# Designing an antibody against a molybdopterin synthase sulfur carrier subunit

The target was the molybdopterin synthase sulfur carrier subunit from Thermoprotei.

Target (residues written without a prefix): MKITILFFATLRDKFGKEKTVKLNRNSTRLIEVISKVDGLKEEIVEGGSIKKMYKILVNGINVEFLDKLDTLVRDGDEICIFPPAGGG

Starting antibody Fv (H: for heavy, L: for light, each numbered sequentially): VH: QVQLPESGPRLVKPSETLSLTCSVSGESIDDRNSYQTWIRQHPGKGLEWIGNIINPRRRQYSPSLKTRLTISIDTSKNQFYLRLNSATAADTAVYYCARGPFRILIPDGDFEVREVWGQGTTVTVSS VL: DIVMTQSPLSLPVTPGEPASISCRSSQSKLESDSNVMRDWYLQKPGQSPQLLIYLDLFRASGVPDRFSGSGSGTYFTLKISRVEAEDVGVYYCMQQSPKSHTFGQGTKVEIK

Predicted complex (target, then binder):
Amino acid sequence: MKITILFFATLRDKFGKEKTVKLNRNSTRLIEVISKVDGLKEEIVEGGSIKKMYKILVNGINVEFLDKLDTLVRDGDEICIFPPAGGG
Amino acid sequence: QVQLPESGPRLVKPSETLSLTCSVSGESIDDRNSYQTWIRQHPGKGLEWIGNIINPRRRQYSPSLKTRLTISIDTSKNQFYLRLNSATAADTAVYYCARGPFRILIPDGDFEVREVWGQGTTVTVSS
Amino acid sequence: DIVMTQSPLSLPVTPGEPASISCRSSQSKLESDSNVMRDWYLQKPGQSPQLLIYLDLFRASGVPDRFSGSGSGTYFTLKISRVEAEDVGVYYCMQQSPKSHTFGQGTKVEIK
Repeated sequence: MKITILFFATLRDKFGKEKTVKLNRNSTRLIEVISKVDGLKEEIVEGGSIKKMYKILVNGINVEFLDKLDTLVRDGDEICIFPPAGGG
Repeated sequence: QVQLPESGPRLVKPSETLSLTCSVSGESIDDRNSYQTWIRQHPGKGLEWIGNIINPRRRQYSPSLKTRLTISIDTSKNQFYLRLNSATAADTAVYYCARGPFRILIPDGDFEVREVWGQGTTVTVSS
Repeated sequence: DIVMTQSPLSLPVTPGEPASISCRSSQSKLESDSNVMRDWYLQKPGQSPQLLIYLDLFRASGVPDRFSGSGSGTYFTLKISRVEAEDVGVYYCMQQSPKSHTFGQGTKVEIK
């Protein structure tokens, strides 16, 4: 399967605008896709949870409304990752 | 072209169940994680979120309606549904269904999203 | 329950001038913004509502660039840089959270 990850704001400096993750499976958990991108897990995950103020969307839906890092992703899914907003 | 007509009885008696159908055309609702949402608007008032179903197994309900509310989906019919039990006059409103947000436009950091709404259907709860 | 308070509730405008609408969430603990999303909607006269701004900042498809959003903490704002006659209607803020979604009470924008 092929998953596209889009990065926004300051994350683009570290990871670029997008990354493609390819896996020999039909579906997997979000955390497994994150773990395939060097340095990404350390940037956005802490203690098995998404770091405070980061947002992760799967096909436009916030994973906090799904299964968080255990959210199933499938071929062709789009993941958007937003760092903490300024001022907060 | 995607359309979301709402349908169901326009007059409901007090204590009966308010039941509405959102029929989706122009796209499949058997897509990946997406919202199917019900919203209502009382006469002369603002918008009230009723609840949604996210890719058929996950539901979020307004706390004020939760005990009377069921939202369901039938992907084979490309429809999703609202049931509101024990209707009262306070449930008189225009009811909307909506799907989205969809599609994030990726190039050069532009973030574009779309949401599709039905035209709304008026339901009156009265003797 | 979360309450979304909009200000102002009525906004008479002159075409060509800027307009600003603010919204405040009663949710006093935003310890993790990762589970809160904030949107703006417009309901033009006689029409269904339409999404204007997603996640404080992102314009929906077809929304002119004179519309912009910003937000921090419990506060977020919609700005119209130059109001046009087609911009009349009722504007709603909305906050999404894991347990519930809540609209503000609306701001009626009209030409004076």

All structures, and all gains or losses in binding, were computed predictions rather than measurements.

## The heavy-chain loops and their light-chain neighbours

The first step, H:R103T/H:P107R, greatly improved predicted binding. In CDR-H3, H:Arg103 had made no lasting contact, whereas the threonine sat against the target's Gly60 and hydrogen-bonded to its backbone. A short polar side chain may suit this exposed backbone better than a long, flexible one. Position H:107 stayed clear of the target, but backbone hydrogen bonds appeared from H:Leu105 to Glu78 and from H:Gly109 to Arg12. The changes were not tested separately, and both entered the current lead.

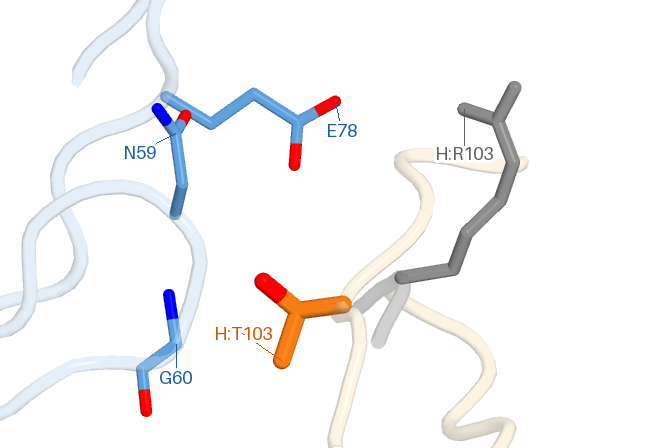
H:R103T near Asn59, Gly60 and Glu78, with the old side chain gray, the new one orange and target residues blue. These views use one predicted model apiece and draw its polar contacts as dashes; the discussion ignores those that don't recur across predictions.

With H:R58K/H:L105N/L:D56E, the modelled interaction grew stronger. The lysine in CDR-H2 preserved arginine's contact with Leu66 and its salt bridge to Asp67. H:Asn105 kept the backbone bond to Glu78 but gave up leucine's contact with Leu6, and neither acid at L:56 engaged the target. These contacts did not explain the gain. All three changes were carried forward.

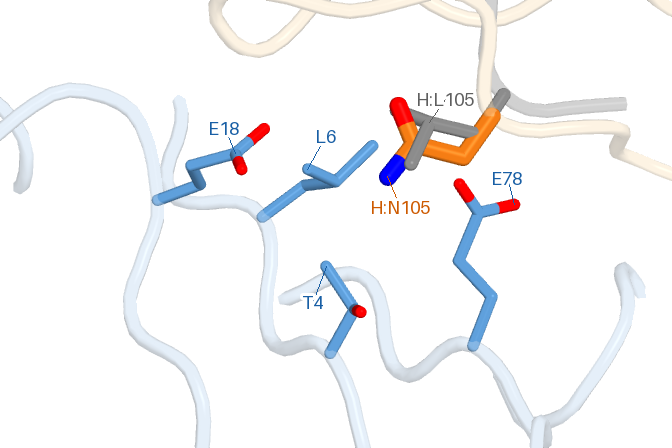
H:L105N beside Thr4, Leu6, Glu18 and Glu78.

Next came H:I54Y/L:M37D, which reduced predicted binding. H:Tyr54 added Phe65 to isoleucine's partners, Ile61 and Leu66. In CDR-L1, aspartate formed a salt bridge to Lys55 and a hydrogen bond to Asn62, but lost methionine's contacts with Leu57 and Phe65. Polar bonds may have been poor compensation for uncovering that hydrophobic surface. CDR-H3 also lost its bond from H:Thr103 to Gly60, and the lead stayed as it was.

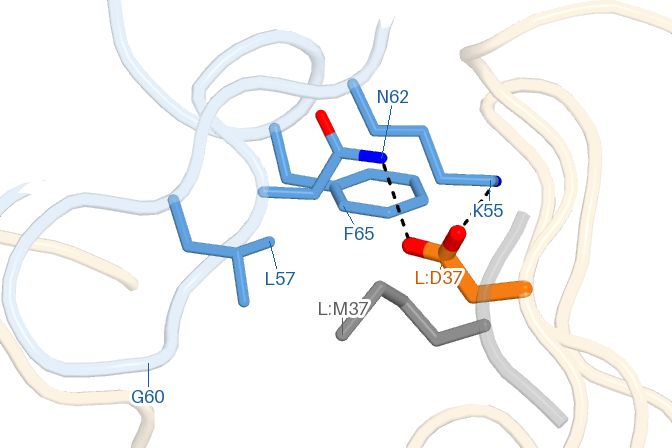
L:M37D among Lys55, Leu57, Gly60, Asn62 and Phe65.

H:R57K/H:G109W weakened the modelled interaction. H:Arg57 had only grazed Asp67, and lysine made no stable contact. H:Gly109 had used its backbone to bond with Arg12 and Glu18, while tryptophan lost those bonds and merely brushed Lys17. Glycine can adopt backbone angles that other residues find costly, which this loop may have needed.

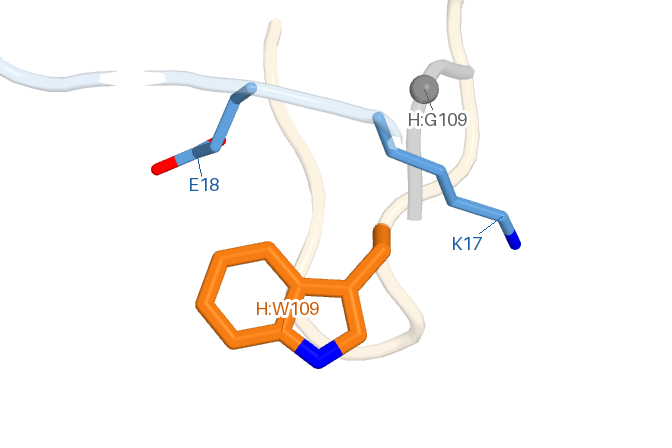
H:G109W near Lys17 and Glu18, with the old binder laid onto the new pose.

Predicted binding also fell with H:K58R/L:D33G/L:Q96K. Restoring arginine at H:58 kept the Leu66 and Asp67 contacts, and L:Lys96 lay against Phe65 as glutamine had. The clearest difference was in CDR-L1, where L:Asp33 had rested on Met53 and made a backbone bond to Lys55. Glycine hardly reached either, perhaps because it left the loop too flexible.

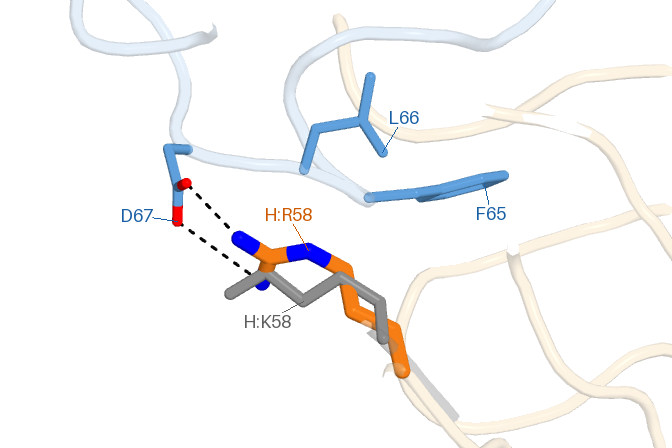
H:K58R beside Phe65, Leu66 and Asp67.

## CDR-H3 and the target's strands

The step H:G109P/L:S97N gave a weaker modelled interaction. Proline retained the backbone bond to Arg12 but lost the one to Glu18, consistent with its rigid ring and missing amide hydrogen. Further along the loop, the bonds from H:Thr103 to Gly60 and H:Asn105 to Glu78 disappeared. Position L:97 remained at the fringe of Phe65.

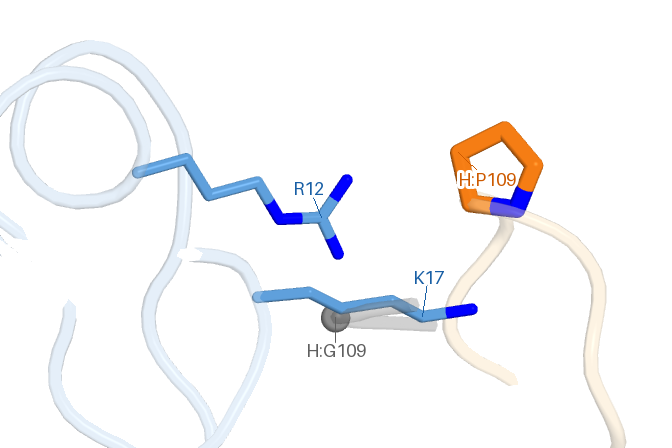
H:G109P near Arg12 and Lys17, with the old binder laid onto the new pose.

H:R57G/H:G109A lowered predicted binding too. Removing the H:57 side chain cost only a glancing contact with Asp67. Alanine touched Lys17 and kept the Arg12 bond, and H:Asp110 gained a salt bridge to Arg12. Yet the Glu18 bond was lost again, suggesting that even a methyl group could disturb this stretch of backbone.

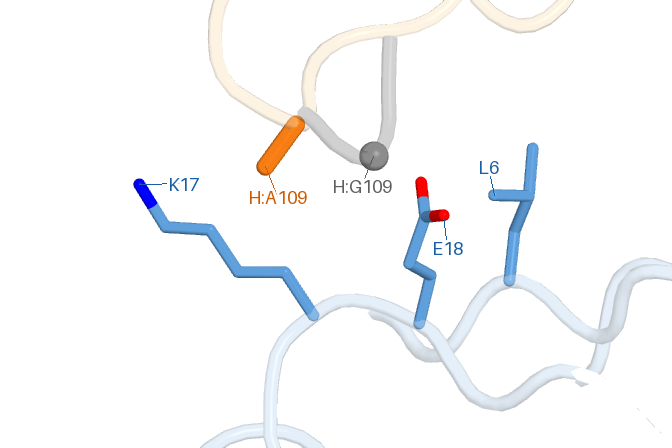
H:G109A beside Leu6, Lys17 and Glu18.

After H:P101K/H:G109Y/L:L30V, the modelled interaction was weaker. H:Pro101 and L:Leu30 had been marginal neighbours of Asn59 and Lys52 respectively, and their replacements held no contact. Tyrosine lay against Lys17 and Glu18 and kept the backbone bond to Arg12, but not that to Glu18. H:Thr103 lost its Gly60 bond as well, so the added surface may have come at the expense of the loop's fit.

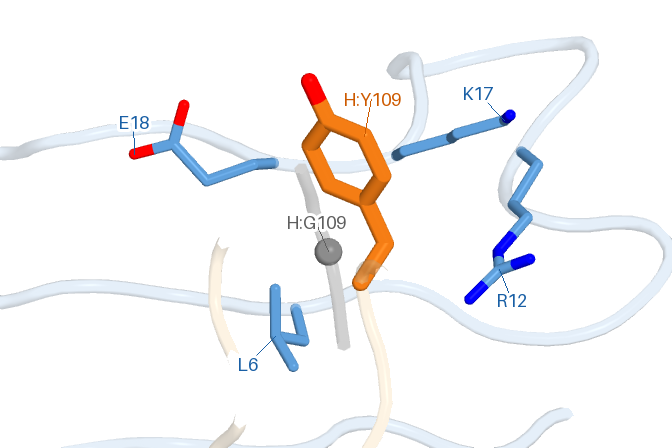
H:G109Y among Leu6, Arg12, Lys17 and Glu18.

Combining H:Y35L/H:D108K/L:L55E reduced predicted binding. H:Leu35 still met Ile61, and position H:108 stayed peripheral to Lys17 and Glu18 despite its reversed charge. In CDR-L2, glutamate gained a salt bridge to Lys55 but abandoned leucine's contact with Phe82. As with L:M37D, pairing an acid with Lys55 meant giving up a hydrophobic contact, plausibly a poor exchange.

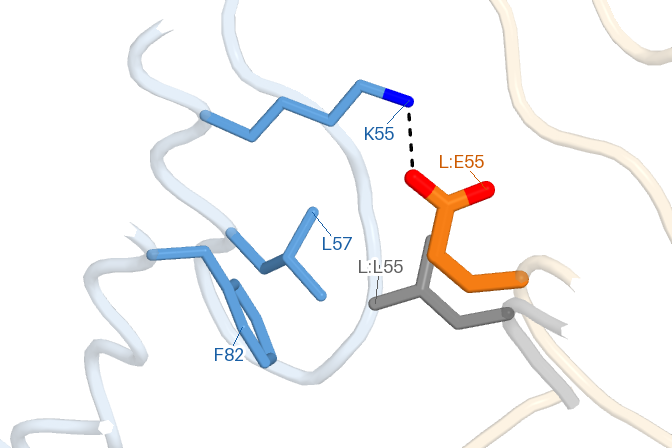
L:L55E near Lys55, Leu57 and Phe82.

H:G109V/H:F111Y/L:P98A brought a large drop in predicted binding. Valine lost the backbone bonds to Arg12 and Glu18. H:Phe111 had covered Leu6, Phe8 and Cys80 on the target's strands, while tyrosine no longer met Phe8, perhaps because its hydroxyl fitted badly on this nonpolar patch. L:Ala98 still touched Phe65. The damage could not be assigned to any one change.

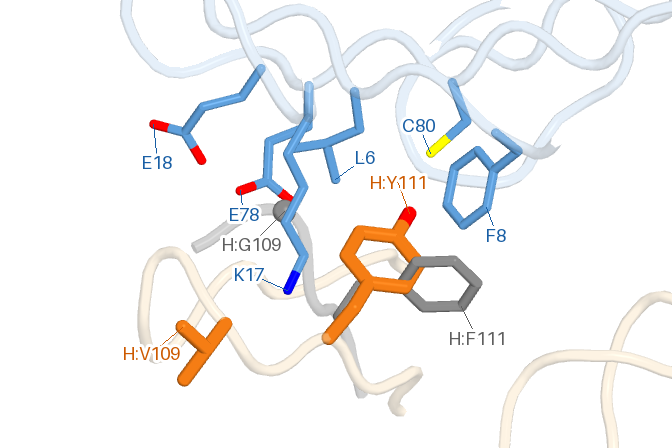
H:F111Y/H:G109V with Leu6, Phe8, Lys17, Glu18, Glu78 and Cys80.

## The CDR-H1 and CDR-L1 edges

With H:R32G/H:F111P/L:N35F, the modelled interaction became much weaker. H:Arg32 had formed a salt bridge with Asp77, bonded to the backbone of Asp75 and rested on Gly76, though it also sat near the like-charged Arg74. Glycine did little more than skim Arg74. H:Pro111 kept Phe8 but lost Leu6 and Cys80. L:Phe35 turned a faint contact with Glu64 into a firm one, which apparently could not offset the losses.

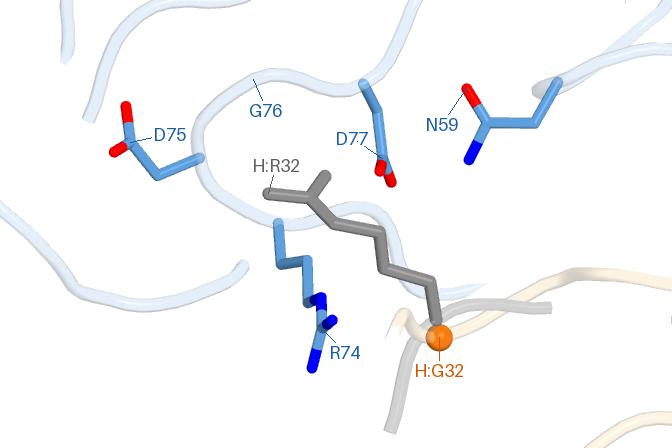
H:R32G near Asn59, Arg74, Asp75, Gly76 and Asp77.

H:D31T/H:R32L left predicted binding about the same. Threonine dropped aspartate's contact with Arg74. Leucine gave up the bonds to Asp75 and Asp77 and settled against Leu72, Val73 and Arg74 instead, while H:Thr103 gained a backbone bond to Asn59. The Asp77 salt bridge thus appeared replaceable, perhaps because new packing and relief of charge repulsion made up for it. The current lead was kept.

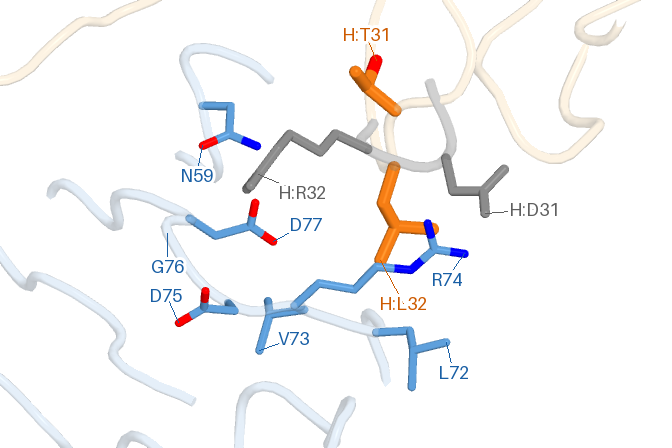
H:R32L/H:D31T beside Asn59 and the stretch from Leu72 to Asp77.

Predicted binding fell sharply with L:S34R/L:S97P. Arginine kept serine's contact with Met53 but lost the backbone bond to Asn62. A long, positive side chain may have been awkward so near Lys55. L:Pro97 remained marginal to Phe65, although it could have strained CDR-L3. The local contacts only partly explained so large a loss.

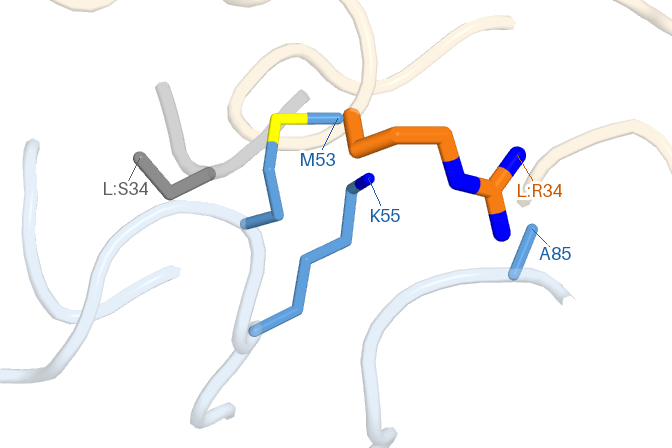
L:S34R near Met53, Lys55 and Ala85, with the old binder laid onto the new pose.

## Around Ile61, Phe65 and Leu66

H:I54Y/H:R57G/H:F111P made the modelled interaction weaker. Tyrosine again reached Phe65 in addition to Ile61 and Leu66, and glycine again lost the faint touch on Asp67. This time H:Pro111 left the Leu6, Phe8 and Cys80 patch entirely, and H:Arg32 lost its bonds to Asp75 and Asp77. Vacating the hydrophobic patch was a plausible cause of the decline.

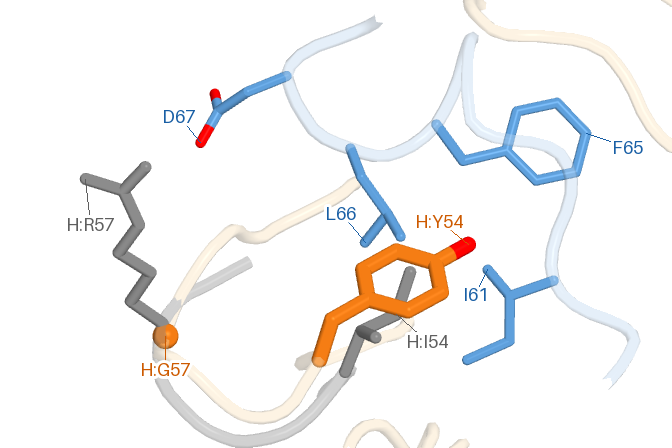
H:I54Y/H:R57G with Ile61, Phe65, Leu66 and Asp67.

The step H:I54V/L:L30F/L:F58D reduced predicted binding. Valine preserved isoleucine's contacts with Ile61 and Leu66, while L:Phe30 lost leucine's slight contact with Lys52. In CDR-L2, L:Phe58 had lain against Phe8 and Phe82, and aspartate engaged neither. A small, charged side chain was probably a poor substitute within this aromatic cluster.

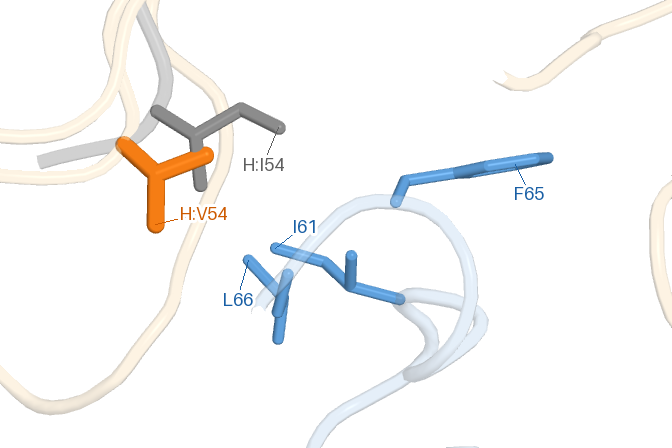
H:I54V beside Ile61, Phe65 and Leu66.

A far weaker modelled interaction followed H:S34K/L:M37F/L:F58M. H:Lys34, like the serine before it, stayed at the margin near Ile61. L:Phe37 kept Lys55, Leu57 and Asn62 but lost Phe65, and L:Met58 kept Phe82 but lost Phe8. CDR-H3 also shed the bonds from H:Thr103 to Gly60 and H:Asn105 to Glu78. Both light-chain replacements were hydrophobic, so shape seemed to matter as well.

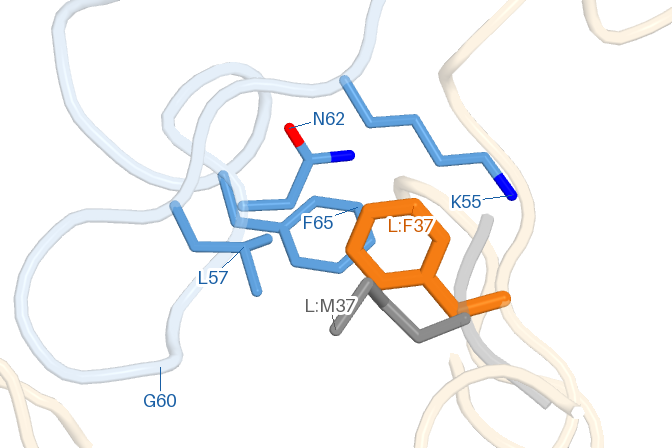
L:M37F among Lys55, Leu57, Gly60, Asn62 and Phe65.

L:L30E/L:P98K left predicted binding essentially unchanged. Glutamate made no lasting contact where leucine had brushed Lys52. In CDR-L3, lysine maintained proline's contact with Phe65, presumably through its hydrocarbon stem, although its charge came close to Lys68. The pair was tolerated but not adopted.

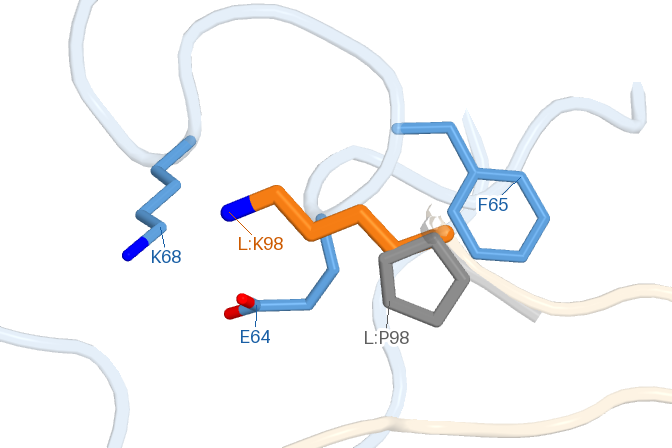
L:P98K near Glu64, Phe65 and Lys68.

## What this target wants

The best design overall came from the second step and carried H:R103T/H:P107R/H:R58K/H:L105N/L:D56E. Its predicted binding was far stronger than that of the starting antibody, and its interface was modelled with confidence.

Final sequence: VH: QVQLPESGPRLVKPSETLSLTCSVSGESIDDRNSYQTWIRQHPGKGLEWIGNIINPRKRQYSPSLKTRLTISIDTSKNQFYLRLNSATAADTAVYYCARGPFTINIRDGDFEVREVWGQGTTVTVSS VL: DIVMTQSPLSLPVTPGEPASISCRSSQSKLESDSNVMRDWYLQKPGQSPQLLIYLELFRASGVPDRFSGSGSGTYFTLKISRVEAEDVGVYYCMQQSPKSHTFGQGTKVEIK

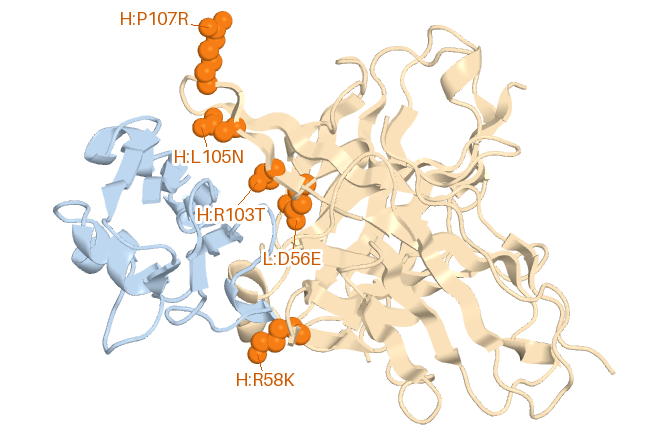
The final complex, with the target pale blue, the binder pale orange and side chains that differ from the start as orange spheres.

Because changes always came in groups, the preferences at single positions are inferences. In CDR-H3, the predictions favored a loop that could hydrogen-bond closely to the target, with a small polar H:Thr103 at Gly60, the backbone of H:Asn105 at Glu78, and H:Gly109 at Arg12 and Glu18. Every design that replaced this glycine lost its Glu18 bond and had weaker predicted binding.

On the hydrophobic surfaces, the predictions favored well-fitted nonpolar side chains: H:Phe111 over Leu6, Phe8 and Cys80, L:Phe58 against Phe8 and Phe82, L:Leu55 at Phe82, and the flexible L:Met37 between Leu57 and Phe65. An aliphatic H:Ile54 covered Ile61 and Leu66, beside a positive H:Lys58 paired with Asp67. In CDR-L1, the compact, polar L:Asp33 and L:Ser34 supported backbone bonds to Lys55 and Asn62.

The edges allowed more freedom, with arginine or leucine at H:32 and proline or lysine at L:98 appearing in designs of similar predicted strength. The predictions argued against adding a side chain at H:109, removing the phenylalanines at H:111 and L:58, placing a long positive residue at L:34, or trading hydrophobic contact for a salt bridge to Lys55.